# Binder substitutions against a MarR family regulator

The surface this binder covers is built from helices and connecting loops, with hydrophobic patches lying among charged side chains. It belongs to a MarR family winged helix-turn-helix transcriptional regulator from Actinomycetes.

Target sequence: MSRVTPVFIDLVRVETRLYNAVSARLSAELGLSLGQFEMLEIIGRIPGCRVLDIVGEIGITVGAVSKAVDRLVAAGWCERVAHPQDRRSSVLQLTPDGAKQLTASRPVVESEVAALTSAVSPDDLARISTTLSTLRTSLEAHCGSRPEAT

The starting design, a 65-residue minibinder: PPSFEEIFLELRPEIPEALLELVREAKEKYNGGEPEEFRELLEELEDKALDGGFNPTFFYYYIFA

All structures and binding effects described here come from computation, and none is measured in a laboratory.

Each step alters the current lead, initially the starting design, and is compared with it. Substitutions carry forward only when predicted binding tightens. Residues belong to the binder unless identified as the target's.

## Step 1: serine in place of Pro1, glutamate in place of Asp47

Pro1 has no steady contact, while Asp47, in helix 3, lies against target Lys67 and forms a salt bridge with target Arg71. Predicted binding is essentially unchanged. Ser1 stays free and Glu47 keeps both partners, so either acid seems to serve.

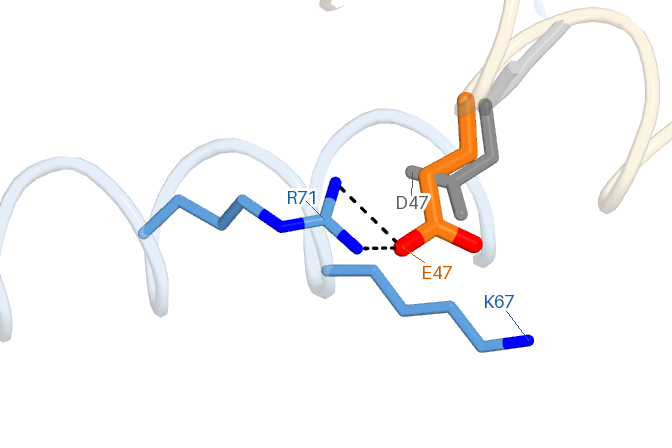
Glutamate (orange) in place of Asp47 (gray), with target Lys67 and Arg71 (blue). Throughout, dashed lines are the polar contacts of just the one model drawn; only those that persist from model to model count as bonds in the text.

## Step 2: glutamate in place of Gly32

Gly32, in helix 2, makes no lasting contact with the target. The variant is predicted to bind about as well as before. Glu32 also finds no partner, as expected away from the interface.

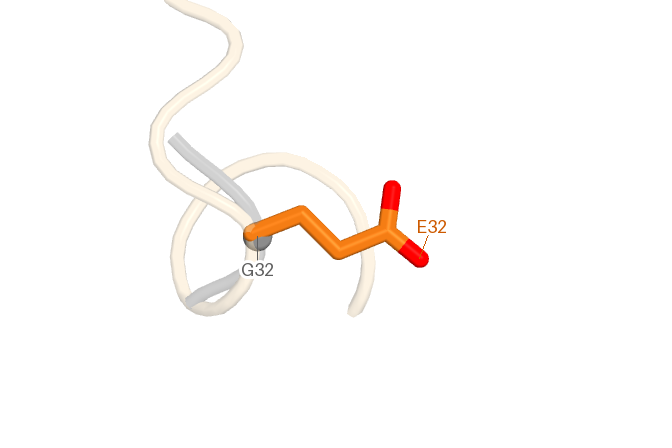
Glutamate in place of Gly32, with no target residue near enough to draw.

## Step 3: tyrosine in place of Glu46

From helix 3, Glu46 touches target Ile60, Thr61 and Ala64, and hydrogen bonds to both the backbone and side chain of Thr61. With tyrosine, the design is predicted to bind much more weakly. No reliable bound arrangement emerges, so new contacts cannot be read. A bulky ring probably cannot reproduce the carboxylate's hydrogen bonds.

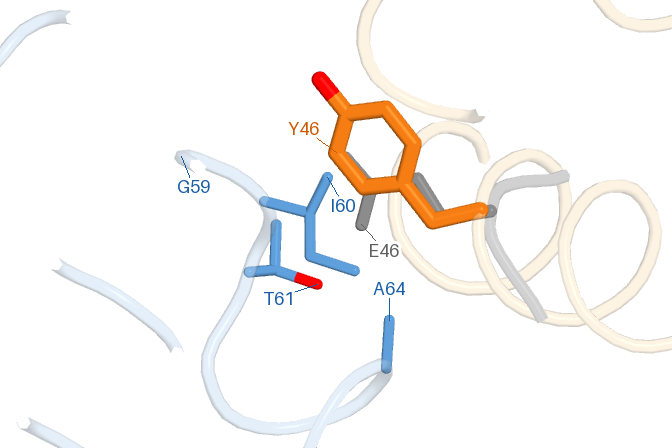
Tyrosine in place of Glu46, near target Ile60, Thr61 and Ala64.

## Step 4: alanine in place of Leu50

Leu50, a turn further along, nestles against target Met39 and Ile60, and its backbone hydrogen bonds to target Ser33. Predicted binding becomes far weaker. Ala50 keeps the backbone bond but loses both hydrophobic contacts, suggesting that a methyl group leaves this patch underfilled.

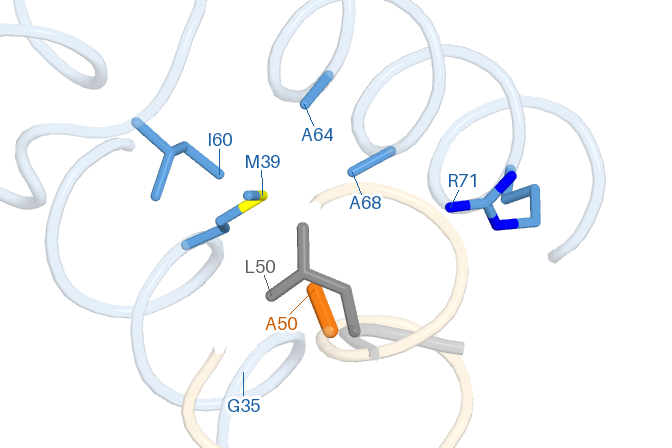
Alanine in place of Leu50, beside target Met39 and Ile60.

## Step 5: tyrosine in place of Glu10, methionine in place of Leu11, glutamine in place of Glu43, glycine in place of Asp47

In helix 1, Glu10 pairs with target Arg13 and Leu11 touches target Thr16. Glu43 meets target Thr61 and Gly63, and Asp47 meets target Lys67 and Arg71.

This combination is predicted to bind much more weakly. Met11 reaches target Val12, Arg13 and Thr16, and Gln43 shifts to target Gly63 and Ala64, but Tyr10 only grazes the target and Gly47 loses contact. Both original salt bridges at these positions disappear, and glycine may destabilize helix 3, though the causes cannot be separated.

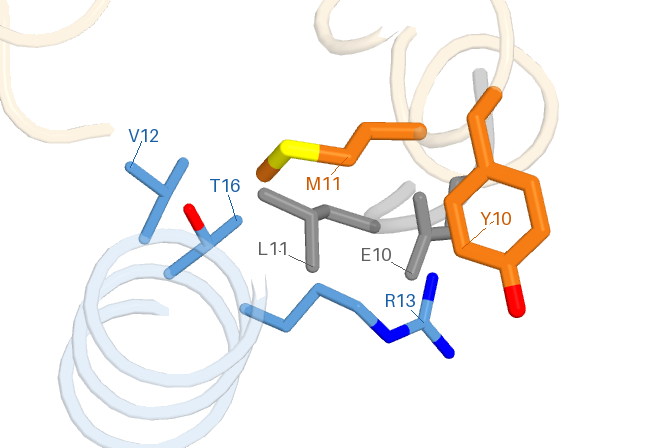
Methionine in place of Leu11 and tyrosine in place of Glu10, near target Val12, Arg13 and Thr16, with the old binder laid onto the new pose.

## Step 6: glutamine in place of Glu43, tyrosine in place of Glu46

Both glutamates touch target Thr61, and Glu46 hydrogen bonds to it. The prediction is for far weaker binding, again without a trustworthy bound arrangement. Tyr46 alone has that effect, so little can be learned about Gln43.

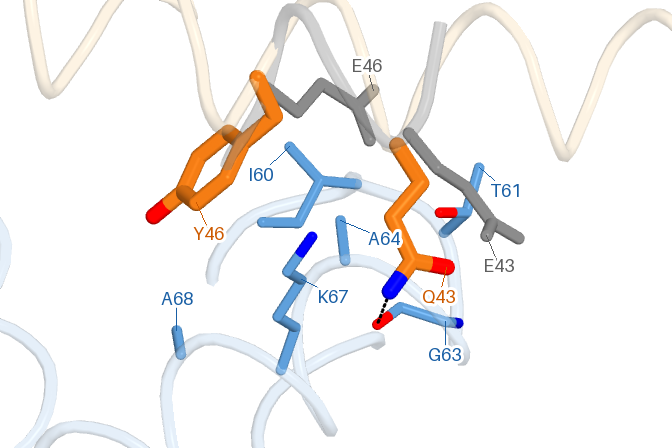
Tyrosine in place of Glu46 and glutamine in place of Glu43, near target Ile60, Thr61, Gly63 and Ala64.

## Step 7: tyrosine in place of Asp47, lysine in place of Asn55

Asp47 pairs with target Arg71 and touches target Lys67. Asn55, in a loop, hydrogen bonds to target Glu15 and rests on target Tyr19.

The variant is predicted to bind more tightly and becomes the current lead. Tyr47 trades its salt bridge for contact with target Ala64, Lys67 and Ala68, whose methyl and methylene groups suit a ring. Lys55 keeps target Tyr19 and forms a salt bridge with target Glu15. Either substitution could explain the gain. Elsewhere, Glu14 pairs with target Arg17.

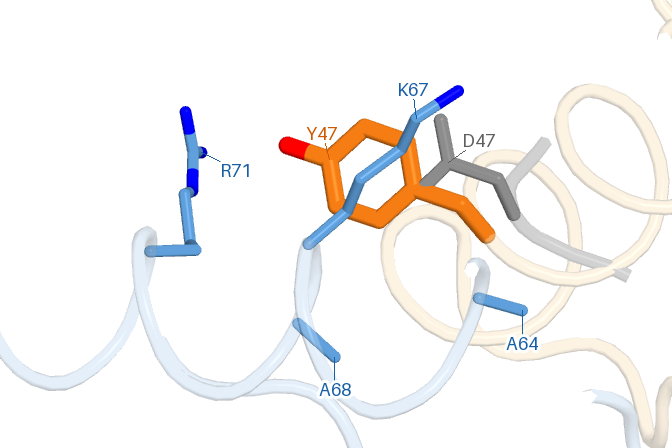
Tyrosine in place of Asp47, with target Ala64, Lys67, Ala68 and Arg71.

## Step 8: serine in place of Arg39, phenylalanine in place of Tyr61

Arg39 has no steady partner, and Tyr61, in helix 4, now leans on target Val12. Predicted binding holds level. Ser39 stays free and Phe61 keeps the valine contact, so the hydroxyl appears dispensable.

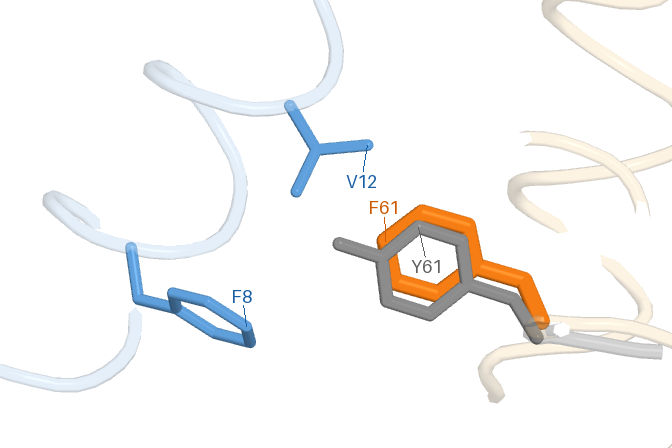
Phenylalanine in place of Tyr61, near target Phe8 and Val12.

## Step 9: alanine in place of Lys55, valine in place of Thr57

Lys55 engages target Glu15 and Tyr19, whereas Thr57 only brushes target Ile58, Gly59 and Ile60. The resulting design is predicted to bind much more weakly. Ala55 retains only the tyrosine contact, and Val57 has no steady partner. The lost salt bridge is a likely cause, although valine may contribute.

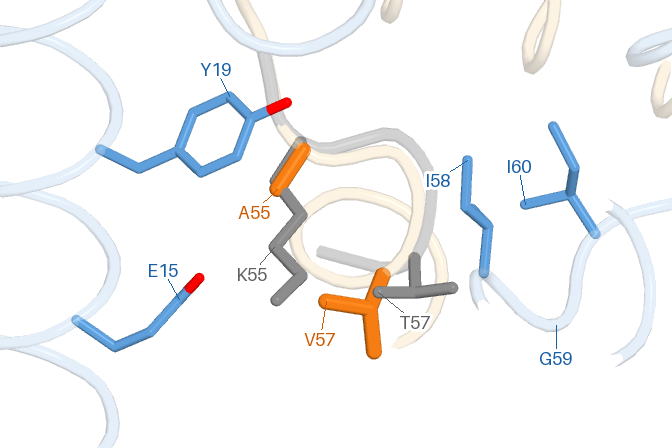
Alanine in place of Lys55 and valine in place of Thr57, with target Glu15, Tyr19, Ile58, Gly59 and Ile60.

## Step 10: serine in place of Pro1, phenylalanine in place of Leu11, glutamate in place of Tyr47, isoleucine in place of Thr57

In the current lead, Pro1 touches target Met1, Leu11 meets target Thr16 and Arg17, Tyr47 covers target Ala64, Lys67 and Ala68, and Thr57 skims the target loop.

Together, these substitutions weaken predicted binding. Ser1 makes only glancing contact, Phe11 keeps leucine's partners, Glu47 holds only target Lys67, and Ile57 loses touch. Uncovering the two alanines may matter, but no substitution is isolated.

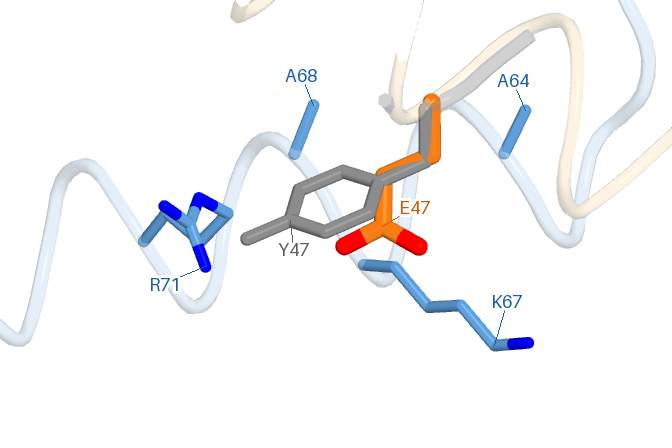
Glutamate in place of Tyr47, beside target Ala64, Lys67, Ala68 and Arg71.

## Step 11: phenylalanine in place of Leu11

Leu11 lies against target Thr16 and Arg17. With this substitution alone, the design is predicted to bind more tightly, and it becomes the current lead. Phe11 adds target Arg13, its broad ring plausibly suiting the long arginine side chains. The loss in step 10 therefore probably comes from the accompanying substitutions.

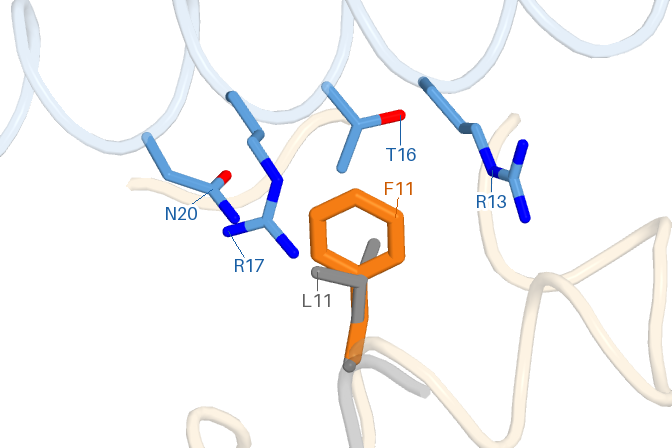
Phenylalanine in place of Leu11, among target Arg13, Thr16, Arg17 and Asn20.

## Step 12: isoleucine in place of Phe54, glycine in place of Pro56

Phe54, in a loop, rests on target Asn20, and Pro56, in helix 4, on target Ile60. The pair is predicted to make the design bind more weakly. Ile54 hardly reaches the target and Gly56 loses contact. New contacts from Asp51 and Lys55 apparently cannot offset the reduced packing, and glycine may also loosen the backbone.

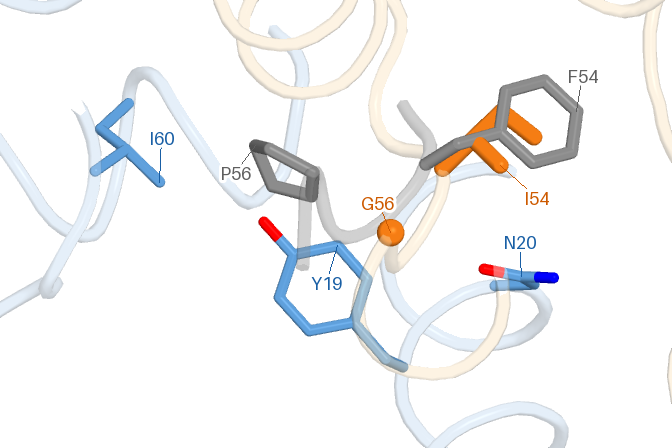
Isoleucine in place of Phe54 and glycine in place of Pro56, with target Tyr19, Asn20 and Ile60.

## Step 13: glutamate in place of Phe11, lysine in place of Glu14, alanine in place of Tyr47, isoleucine in place of Phe54

Phe11 spans target Arg13, Thr16 and Arg17, and Glu14 pairs with that last arginine. Tyr47 covers target Ala64, Lys67 and Ala68, while Phe54 meets target Asn20.

Weaker binding is predicted. Glu11 gains a salt bridge to target Arg17 and a hydrogen bond to target Asn20, but Lys14 has no partner, Ala47 loses target Ala68, and Ile54 makes scant contact. The new polar bonds seem insufficient to replace three rings and a charge pair.

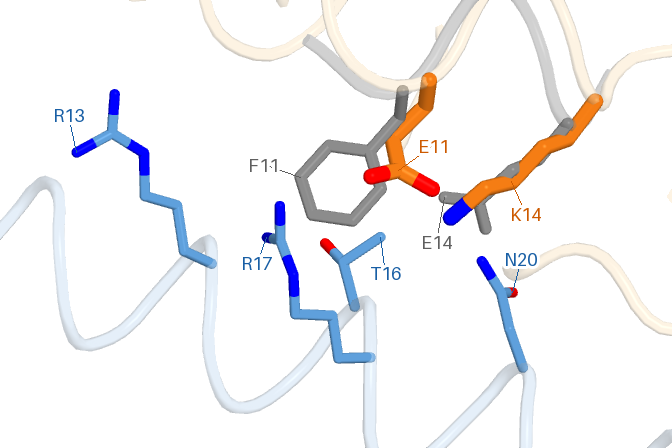
Glutamate in place of Phe11 and lysine in place of Glu14, near target Arg13, Thr16, Arg17 and Asn20.

## Step 14: leucine in place of Phe4, valine in place of Ile7, glutamate in place of Lys48, glutamine in place of Thr57

In helix 1, Phe4 touches target Phe8 and Ile7 touches target Ile9. Lys48 has no steady contact, and Thr57 grazes target Gly59 and Ile60.

This design is predicted to bind more tightly and takes over as the current lead. Leu4 reaches both target Phe8 and Ile9, Val7 makes only light contact, and Glu48 stays free. Gln57 hydrogen bonds to the backbone of target Ile58. Leucine's fit and glutamine's reach are plausible contributors, neither tested alone.

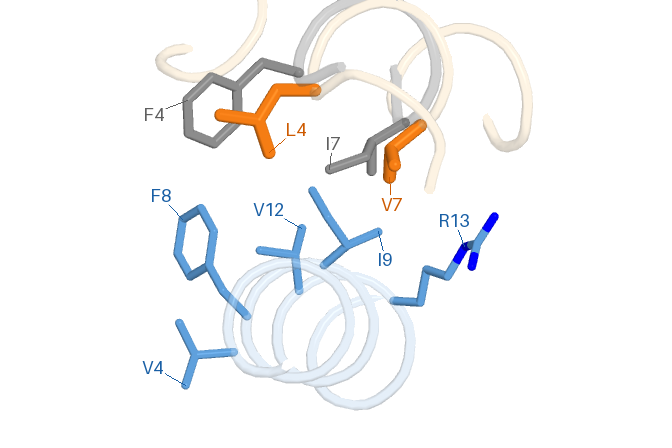
Leucine in place of Phe4 and valine in place of Ile7, near target Phe8, Ile9, Val12 and Arg13.

## Step 15: aspartate in place of Phe11, leucine in place of Glu46

Phe11 lies across target Arg13, Thr16 and Arg17, and Glu46 hydrogen bonds to target Thr61. The variant is predicted to bind far more weakly. Asp11 forms salt bridges with both arginines but loses the threonine, while Leu46 touches target Thr61 without hydrogen bonding. Those missing bonds fit the earlier Tyr46 results, though losing the ring may also count.

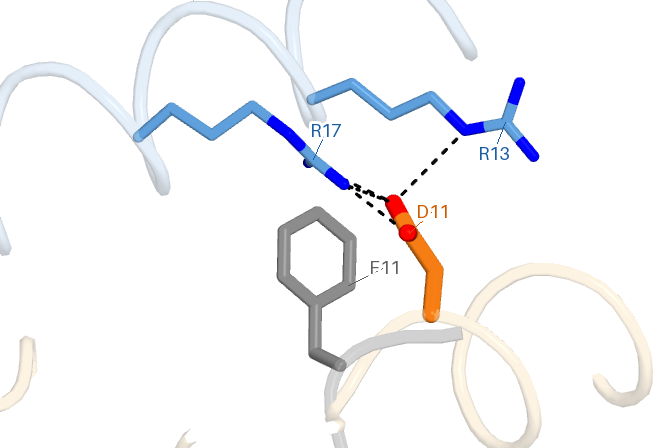
Aspartate in place of Phe11, with target Arg13 and Arg17 and the old binder laid onto the new pose.

## Step 16: tyrosine in place of Pro1

Pro1 now sits against target Pro6. The substitution makes no appreciable difference to predicted binding. Tyr1 keeps the same partner, suggesting that this chain end tolerates varied side chains.

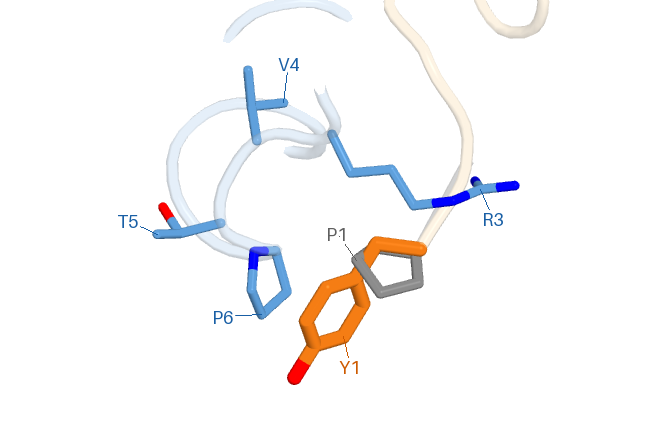
Tyrosine in place of Pro1, near target Thr5 and Pro6.

## Step 17: aspartate in place of Glu10, glutamine in place of Phe11, methionine in place of Glu46, asparagine in place of Gln57

Glu10 pairs with target Arg13, and Phe11 covers target Arg13, Thr16 and Arg17. Glu46 and Gln57 hydrogen bond to target Thr61 and Ile58, respectively.

Predicted binding is much weaker. Asp10 switches to target Arg17, and Asn57 bonds to the backbone of target Ile58 and Gly59. Gln11 keeps only target Thr16, and Met46 only target Ile60. The lost ring and glutamate hydrogen bonds are again the likeliest causes.

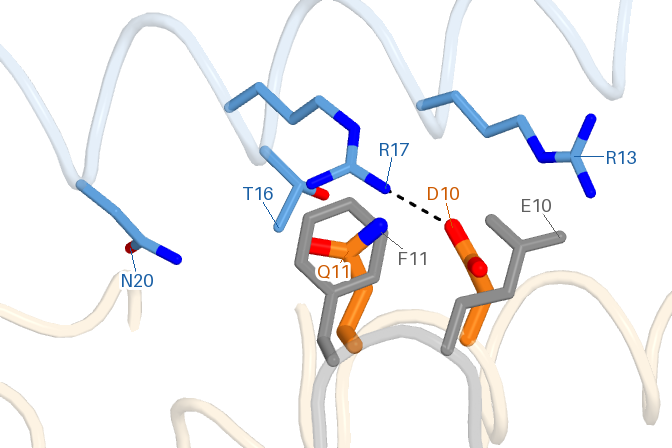
Glutamine in place of Phe11 and aspartate in place of Glu10, near target Arg13, Thr16, Arg17 and Asn20.

## What this target wants from a binder

The best design comes from step 14 and carries Leu4, Val7, Phe11, Tyr47, Glu48, Lys55 and Gln57. It is predicted to bind far more tightly than the starting design, with a confidently modelled interface.

Final sequence: PPSLEEVFLEFRPEIPEALLELVREAKEKYNGGEPEEFRELLEELEYEALDGGFKPQFFYYYIFA

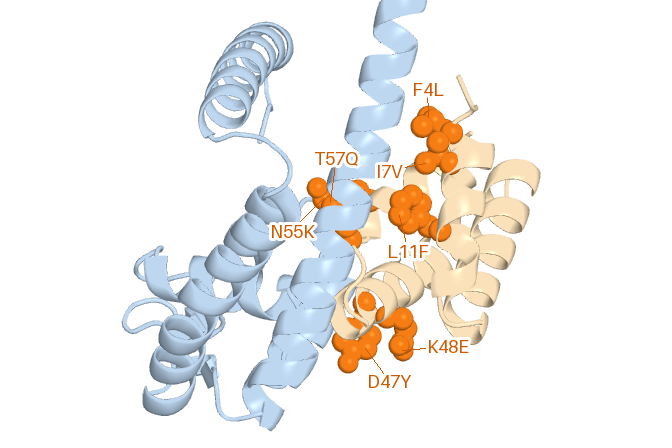
The whole final complex, with the target pale blue, the binder pale orange and side chains that differ from the start as orange spheres.

The predictions favor glutamate at binder position 46, hydrogen bonding to target Thr61, a sizeable hydrophobe such as leucine at 50 against target Met39, and phenylalanine at 11 across target Arg13, Thr16 and Arg17. Single substitutions support all three.

Combined substitutions suggest a ring at 47 over target Ala64 and Ala68, lysine at 55 opposite target Glu15, and retention of Phe54 and Pro56. Leu4 and Gln57 add contacts of uncertain individual value. Glu10, Glu14 and Asp51 complement target Arg13, Arg17 and Arg71, while positions 1, 32 and 39 appear tolerant.

The predictions argue against replacing Glu46 with an aromatic or hydrophobic residue, trimming Leu50, removing the charge of Lys55, or exchanging the interface rings for smaller or polar side chains, even where new salt bridges form.